# Nanobody variants against a BrnT family toxin

The target is a BrnT family toxin from Pseudomonadota.

Target sequence: MELEYDHDKDVRNLAKHGVSLAEASRLESDTLLAWEDRRKHYGEPRMAGLALMNDRLYSVVHVERGARRRIISLRKANRREVNRYASEN

Starting nanobody, numbered sequentially along the chain: EVQLLESGGGEVQPGGSLRLSCAASGFTVSDYWMSWYRQAPGKQREWVSVISISGNTSYAESVKGRFTISRDNAKNTLYLQMSSLRAEDTAVYYCARVSMEGSYLTPDSWGQGTLVTVKP

Co-folded model of the target and the binder:
Amino acid sequence: MELEYDHDKDVRNLAKHGVSLAEASRLESDTLLAWEDRRKHYGEPRMAGLALMNDRLYSVVHVERGARRRIISLRKANRREVNRYASEN
Amino acid sequence: EVQLLESGGGEVQPGGSLRLSCAASGFTVSDYWMSWYRQAPGKQREWVSVISISGNTSYAESVKGRFTISRDNAKNTLYLQMSSLRAEDTAVYYCARVSMEGSYLTPDSWGQGTLVTVKP
């Protein structure tokens, strides 16, 4: 799986969340809990997900493009997301 | 009463292998997230690996590809298979029962530890 991201989105993500989108390569894929994000029509399916990086839970939004995964946002998980992840794992 | 008892530590040469065991009592290991931690001389205790209730695993970068966490639910026992051991793996290894608090894995119970020494 090859990861990619838009440079301008990375700058905004870092400014807003304190995390570079490049860090998504460090997410533990075996711990990923993911679902399709259907809150809006995005032109192509967006996936929302939760996964560990080391001992901390992160929230990621991405788009699958064949063998590539485009990272849209990345941040530390909030309390609601932590509760969801704990209940499903 | 929750109890965790580590065993299997010892002295090994660089490149060697060890399997650590953690016998649990007072709870069922498969009902909880279980972790290994380690503490090297003069350093803070650090997280090594976790296995979730559903069996998903995660590892610290320093041990990925060399260590494997697993469990045997029939024996109520957690394992850490260590291979390709290096001098920097020398530490006391602790078994822990953990939960997700905030966005971090957080221990609520610890074992007493088992010493692993990798000879120079």
């Amino acid at each position: 799986m090859e990861l990619e991201y838009d440079h301008d989105k990375d700058v905004r993500n870092l400014a807003k969340h304190g995390v570079s989108l490049a860090e998504a390569s460090r997410l533990e894929s075996d711990t990923l809990l993911a679902w399709e994000d259907r809150r809006k029509h995005y032109g192509e399916p967006r996936m929302a997900g939760l996964a560990l990086m080391n001992d901390r839970l992160y929230s990621v939004v991405h788009v699958e493009r064949g063998a590539r995964r485009r990272i849209i946002s990345l941040r530390k998980a909030n309390r609601r997301e932590v509760n969801r992840y704990a209940s499903e794992n | 009463e929750v109890q965790l008892l580590e065993s299997g530590g010892g002295e090994v040469q660089p490149g060697g292998s060890l399997r650590l065991s953690c016998a649990a009592s007072g709870f069922t290991v498969s009902d909880y997230w279980m972790s290994w931690y380690r503490q090297a001389p003069g350093k803070q205790r650090e997280w090594v690996s976790v296995i979730s209730i559903s069996g998903n695993t995660s590892y610290a970068e320093s041990v990925k590809g060399r260590f494997t966490i697993s469990r045997d639910n029939a024996k109520n026992t957690l394992y850490l298979q260590m291979s390709s051991l290096r001098a920097e793996d020398t530490a006391v290894y602790y078994c822990a029962r953990v939960s997700m608090e905030g966005s971090y894995l957080t221990p609520d119970s610890w074992g007493q530890g088992t010493l692993v020494t990798v000879k120079p």

All structures and binding outcomes described here are computed rather than measured.

## CDR3 and CDR2 at the target surface

In round 1, the L105Q edit in the binder's CDR3 decreases its predicted affinity for the target. A polar amide replaces a hydrophobic side chain, but neither design can be placed reliably on the target, so contacts cannot explain the loss. The starting design remains the parent sequence, on which the next edit is made.

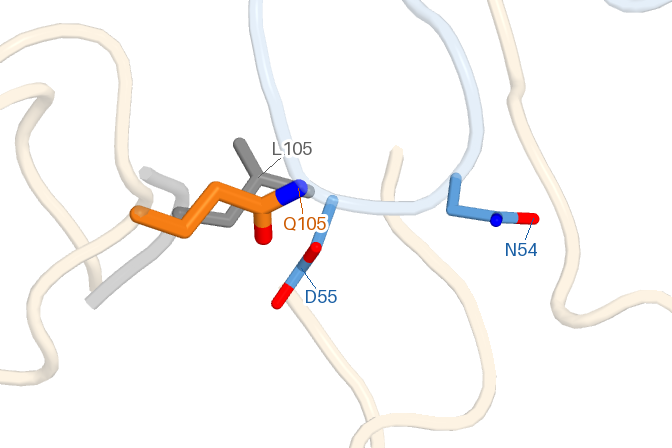
Binder edit L105Q is shown with target N54 and D55, with the old side chain in gray, the new one in orange and target residues in blue. Only one of the repeated predictions is pictured each time, with dashes for its possible hydrogen bonds; the text counts only contacts that most of the models share.

In round 2, the Y104Q variant is predicted to perform far better than the parent sequence. The binder now takes a defined position, with Q104 in CDR3 hydrogen bonding to target D55 and R56 and resting against both. A flexible amide may fit beside this charged pair more easily than a bulky aromatic ring. Y104Q is carried forward.

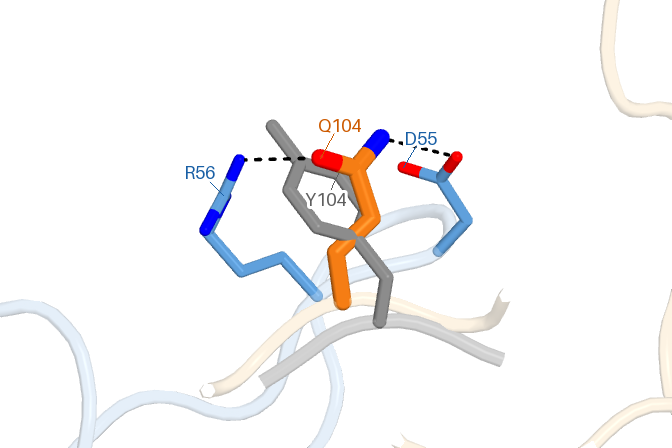
Binder edit Y104Q is shown with target D55 and R56.

Round 3 combines I53T, Y59L and S103T, and modelled recognition of the target is far poorer. In the parent sequence, the backbones of binder I53 and Y59 hydrogen bond to target N89 and E28, respectively. Binder S103 hydrogen bonds to target R56, pairs with the L57 backbone and lies against A77. The variant has no reliable placement. Branched threonine may crowd the site at 103, but the CDR2 edits could also be responsible.

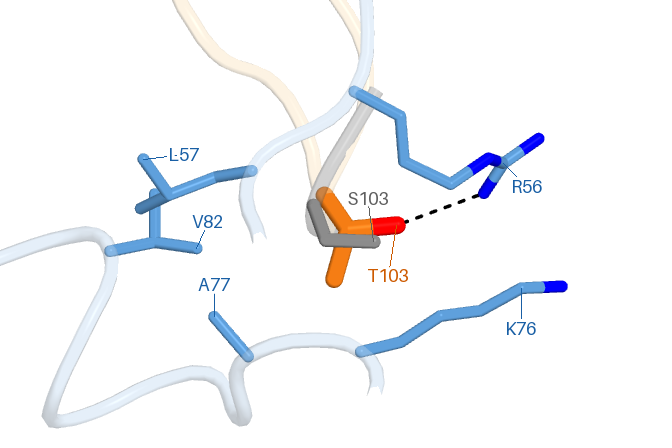
Binder edit S103T is shown with target R56, L57, K76, A77 and V82.

Round 4 places S52L in CDR2, giving what is expected to be a far better binder than the parent sequence. Binder S52 only grazes target N89, whereas leucine reaches target T31, Y85 and N89, probably filling space that serine leaves empty. Nearby, binder W33 exchanges target L52 for A86, binder N56 gains contact with target D30, including a hydrogen bond to its backbone, and binder S54 loses packing and a hydrogen bond to target N89. S52L joins the parent sequence.

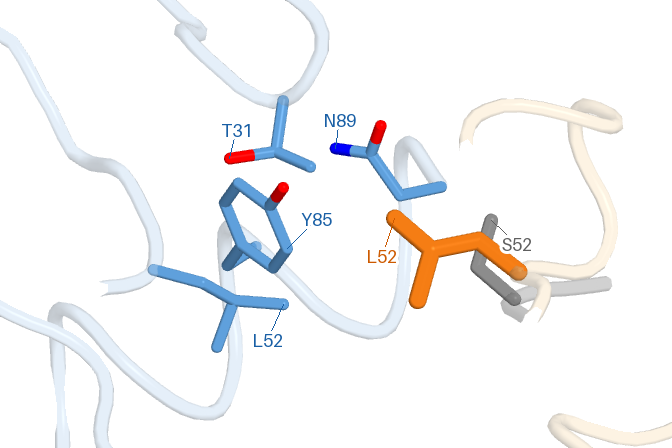
Binder edit S52L is shown with target T31, L52, Y85 and N89.

## CDR3 along target D55 to L57

Round 5 introduces L105R, and the prediction is a large impairment. Binder L105 rests against target D55, and their backbones share a hydrogen bond. Arginine might seem a natural partner for that aspartate, yet the variant has no dependable binding orientation. A nearby opposite charge appears insufficient to make up for the loss of leucine.

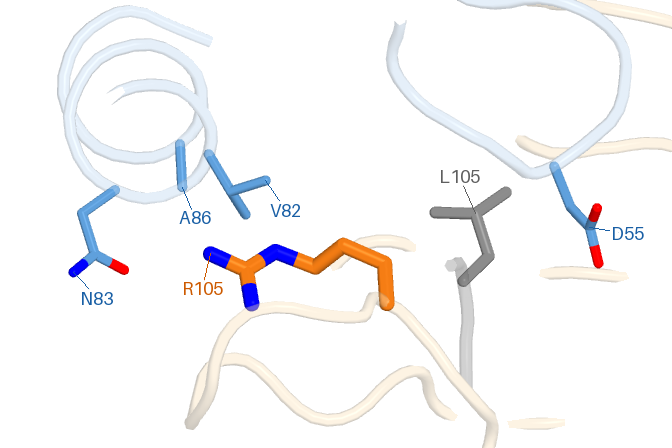
Binder edit L105R is shown with target D55, V82, N83 and A86.

With L105K in round 6, predicted binding weakens sharply. The complex again becomes uncertain, so the contacts of binder residue 105 with target D55 can no longer be assigned. Glutamine, arginine and lysine all fare worse than leucine, which suggests a preference for a hydrophobic side chain here. L105 is retained.

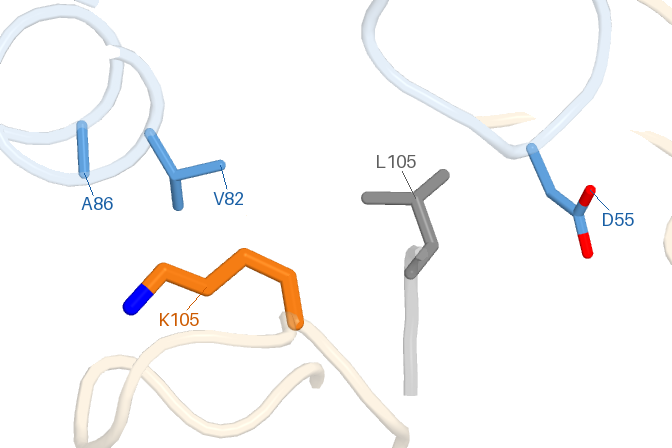
Binder edit L105K is shown with target D55, V82 and A86, with the variant laid onto the parent's pose.

In round 7, L52R, S103Y and Q104K together greatly decrease the binder's computed affinity. No trustworthy arrangement remains to compare with that of the parent sequence. The edits put a charge where binder L52 meets target T31, Y85 and N89, a large ring where binder S103 fits against target R56 and A77, and a lysine beside the likewise positive target R56. Each is a plausible liability, but this round cannot separate them.

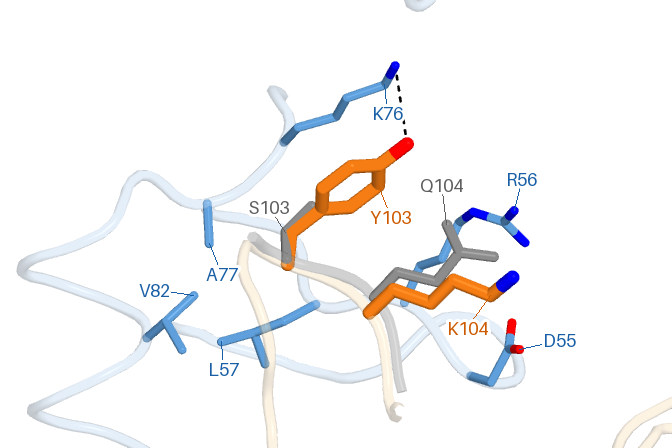
Binder edits S103Y and Q104K are shown with target D55, R56, L57, K76, A77 and V82.

## The CDR loops between target R56 and the C-terminus

In round 8, the W33Y variant is predicted to perform on par with the parent sequence. In CDR1, W33 contacts target Y85, A86 and N89 and hydrogen bonds to the N89 backbone, while tyrosine keeps only the packing against N89. Binder I53 and S54 lose their backbone pairing with target N89, but binder S54 and N56 form new hydrogen bonds to it, which may compensate. W33 is retained.

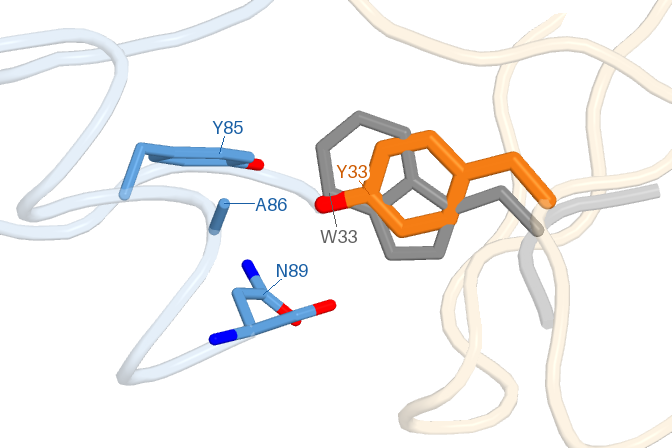
Binder edit W33Y is shown with target Y85, A86 and N89.

In the S103K variant of round 9, modelled recognition is far poorer. Binder S103 lies against target R56 and A77 while its backbone pairs with target L57, but with lysine the binder cannot be positioned with confidence. This single edit shows that position 103 is sensitive by itself. The longer side chain probably lacks room, and target R56 may also repel its charge.

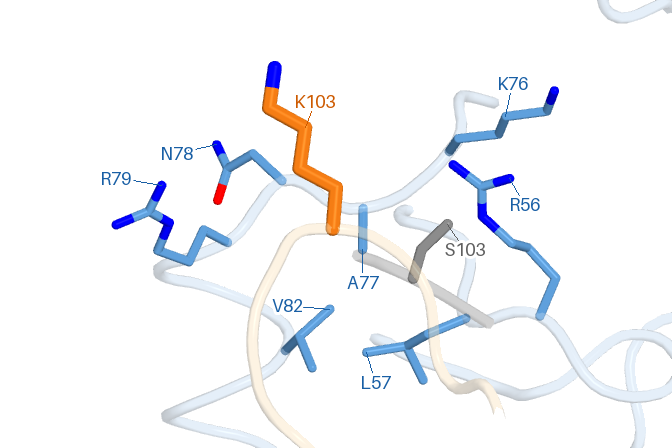
Binder edit S103K is shown with target R56, L57, K76 to R79 and V82.

Round 10 combines W33F, M100L and S103G, giving a binder expected to be on par with the parent sequence. Of the tryptophan's contacts, binder F33 keeps only the packing against target N89. Binder L100 adds target Y85 to the methionine's contacts with L57 and V82. Binder G103 loses the serine's side-chain contacts but still pairs with the target L57 backbone. New hydrogen bonds from binder S58 to target E28 and from the binder G102 backbone to target R56 may offset the losses. The edits are not carried forward.

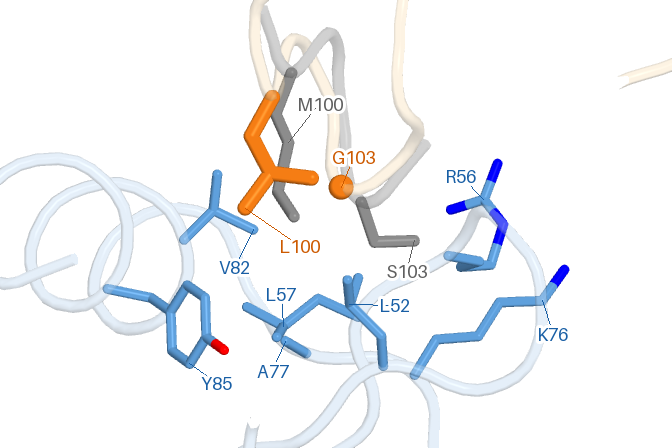
Binder edits S103G and M100L are shown with target residues including R56, L57, V82 and Y85.

Round 11 brings N56I, M100F and Q104L, and the prediction is an improvement. Binder F100 extends the methionine's contacts with target L57 and V82 to target L52 and Y85, a hydrophobic patch well suited to an aromatic ring. Binder I56 rests on target T31, giving up the asparagine's packing and hydrogen bond at target D30. Binder L104 stays against target D55 and R56 without the glutamine's hydrogen bonds, so those appear dispensable.

Elsewhere, binder S54 regains packing against target N89, while binder W33 and S58 lose packing against target A86 and E28, respectively. Better hydrophobic burial may explain the gain, although no single edit can be credited. All three enter the parent sequence.

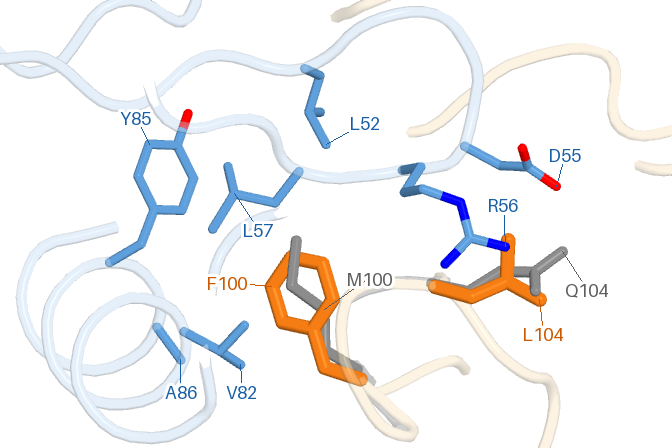
Binder edits M100F and Q104L are shown with target residues including L52, D55, R56, L57, V82 and Y85.

With I53V, S54I and L104V in round 12, predicted binding holds steady. Binder positions 53 and 54 keep their hydrogen bonds to target N89, presumably because these join backbone atoms and depend little on the side chains. The shorter binder V104 touches target R56 but no longer D55. Binder I56 gains target D30, and binder F100 loses target Y85. The parent sequence is unchanged.

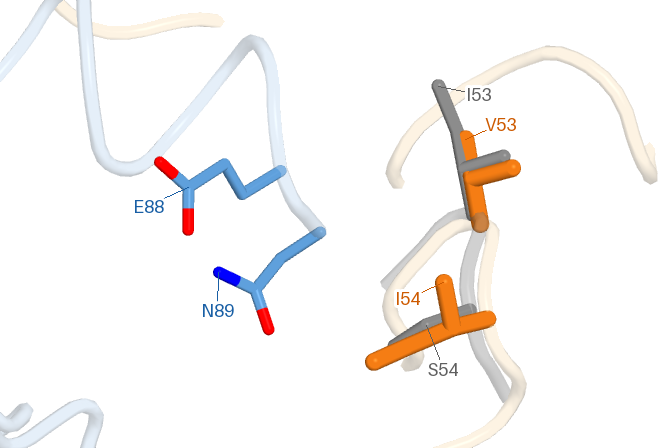
Binder edits S54I and I53V are shown with target E88 and N89.

## Backbone pairing at target D55, L57 and N89

In round 13, S103G alone leaves the binder's predicted affinity about the same. Glycine loses the serine's hydrogen bond to target R56 and its packing against R56 and A77, but preserves the backbone pairing with target L57. As in round 10, binder G102 and S58 gain hydrogen bonds to target R56 and E28, and here binder W33 also regains target A86. Small size therefore seems to matter more than the hydroxyl. S103 is retained.

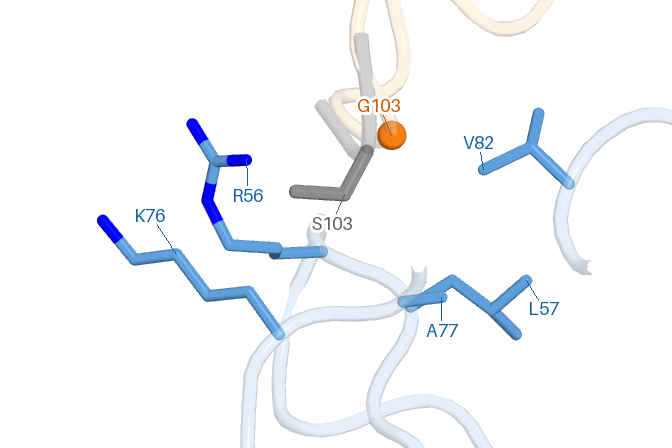
Binder edit S103G is shown with target R56, L57, K76, A77 and V82.

In round 14, the variant carrying S54L, I56H and L105K is predicted to perform far worse than the parent sequence. Binder K105 keeps the backbone bond to target D55, adds a salt bridge to it and touches target L52, while binder L54 adds contact with target E88. However, the binder shifts. Its H56 leaves target T31 and only brushes N89, its W33 loses both packing and hydrogen bonding at target N89, and its framework W47 loses target N54. These losses seem to outweigh the salt bridge. The result agrees with round 6, though all three edits may contribute.

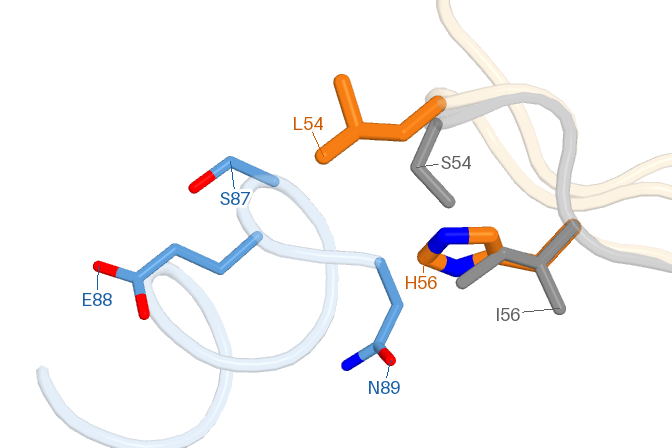
Binder edits S54L and I56H are shown with target S87, E88 and N89, with the parent binder laid onto the new pose.

In the S103R variant of round 15, computed recognition is far poorer. Arginine lies against target N78 and R79, giving up the serine's contacts with target R56 and A77 and the backbone pairing with L57. Binder F100 also loses target L52 and L57, and binder S54 loses packing against target N89. New contacts, including a hydrogen bond from binder Y37 to target D55, do not make up the difference. A long side chain at 103 appears to dislodge CDR3 from the target strand.

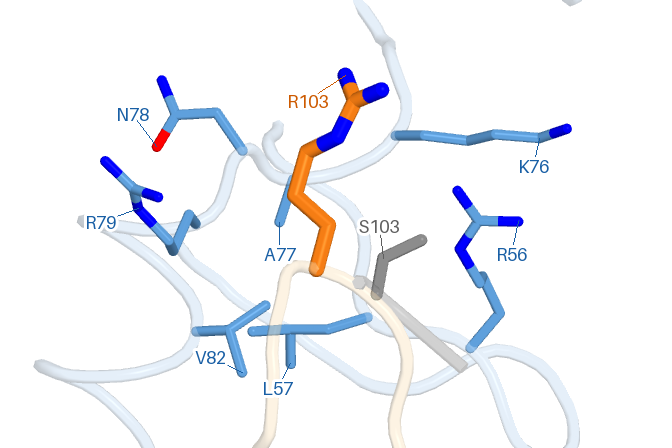
Binder edit S103R is shown with target R56, L57, K76 to R79 and V82.

Round 16 combines G102L, S103R and L105V, and the prediction is a severe impairment. In the parent sequence, binder G102 makes only glancing contact with target V82, while binder S103 and L105 pair with the backbones of target L57 and D55. The variant cannot be placed reliably. Since S103R is strongly unfavorable alone, the result says little about the other two edits. None is carried forward.

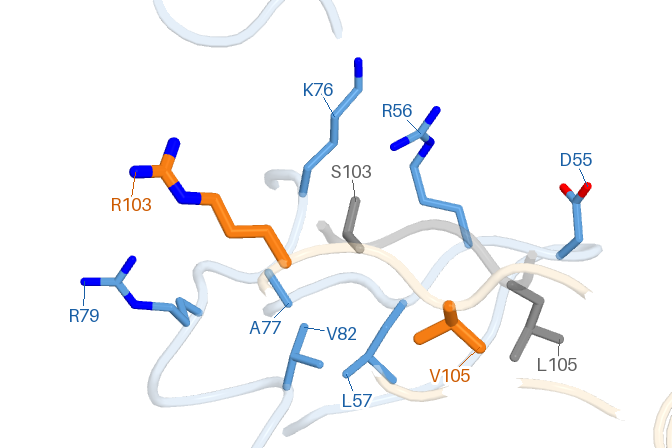
Binder edits S103R and L105V are shown with target residues including D55, R56, L57 and A77, with the variant laid onto the parent's pose.

## The whole interface

The best design is the round 11 variant, which carries S52L, N56I, M100F and Y104L relative to the start. It is predicted to bind far better than the starting design, and its interface is modelled with confidence.

Final sequence: EVQLLESGGGEVQPGGSLRLSCAASGFTVSDYWMSWYRQAPGKQREWVSVILISGITSYAESVKGRFTISRDNAKNTLYLQMSSLRAEDTAVYYCARVSFEGSLLTPDSWGQGTLVTVKP

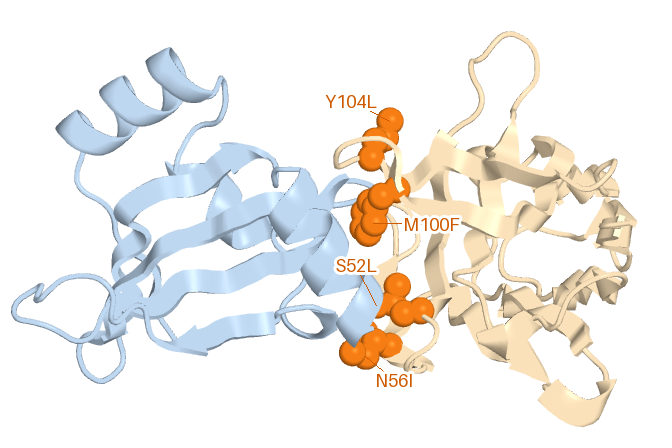
The final complex is shown with the target in pale blue, the binder in pale orange and the side chains that differ from the start as orange spheres.

The predictions favor a CDR3 whose backbone pairs with target L57 and D55 through binder positions 103 and 105, with serine or glycine at 103 and leucine at 105. Binder position 104 accommodates glutamine and, alongside other edits, leucine or valine. Binder position 100 suits a hydrophobic side chain, with phenylalanine covering target L52, L57, V82 and Y85 in the best design.

At the target's C-terminus, the predictions favor leucine at binder position 52 against target Y85 and N89, and they tolerate tryptophan, tyrosine or phenylalanine at binder position 33. Binder positions 53 and 54 hold target N89 mainly through their backbones, and binder I56 rests on target T31. The framework also contributes, with W47 against target N54 and D55 and K64 in a salt bridge with target E28, although neither position is varied.

The predictions disfavor large side chains at binder position 103, tyrosine at 104, serine at 52, and glutamine or a positive charge at 105, even where a salt bridge to target D55 can form.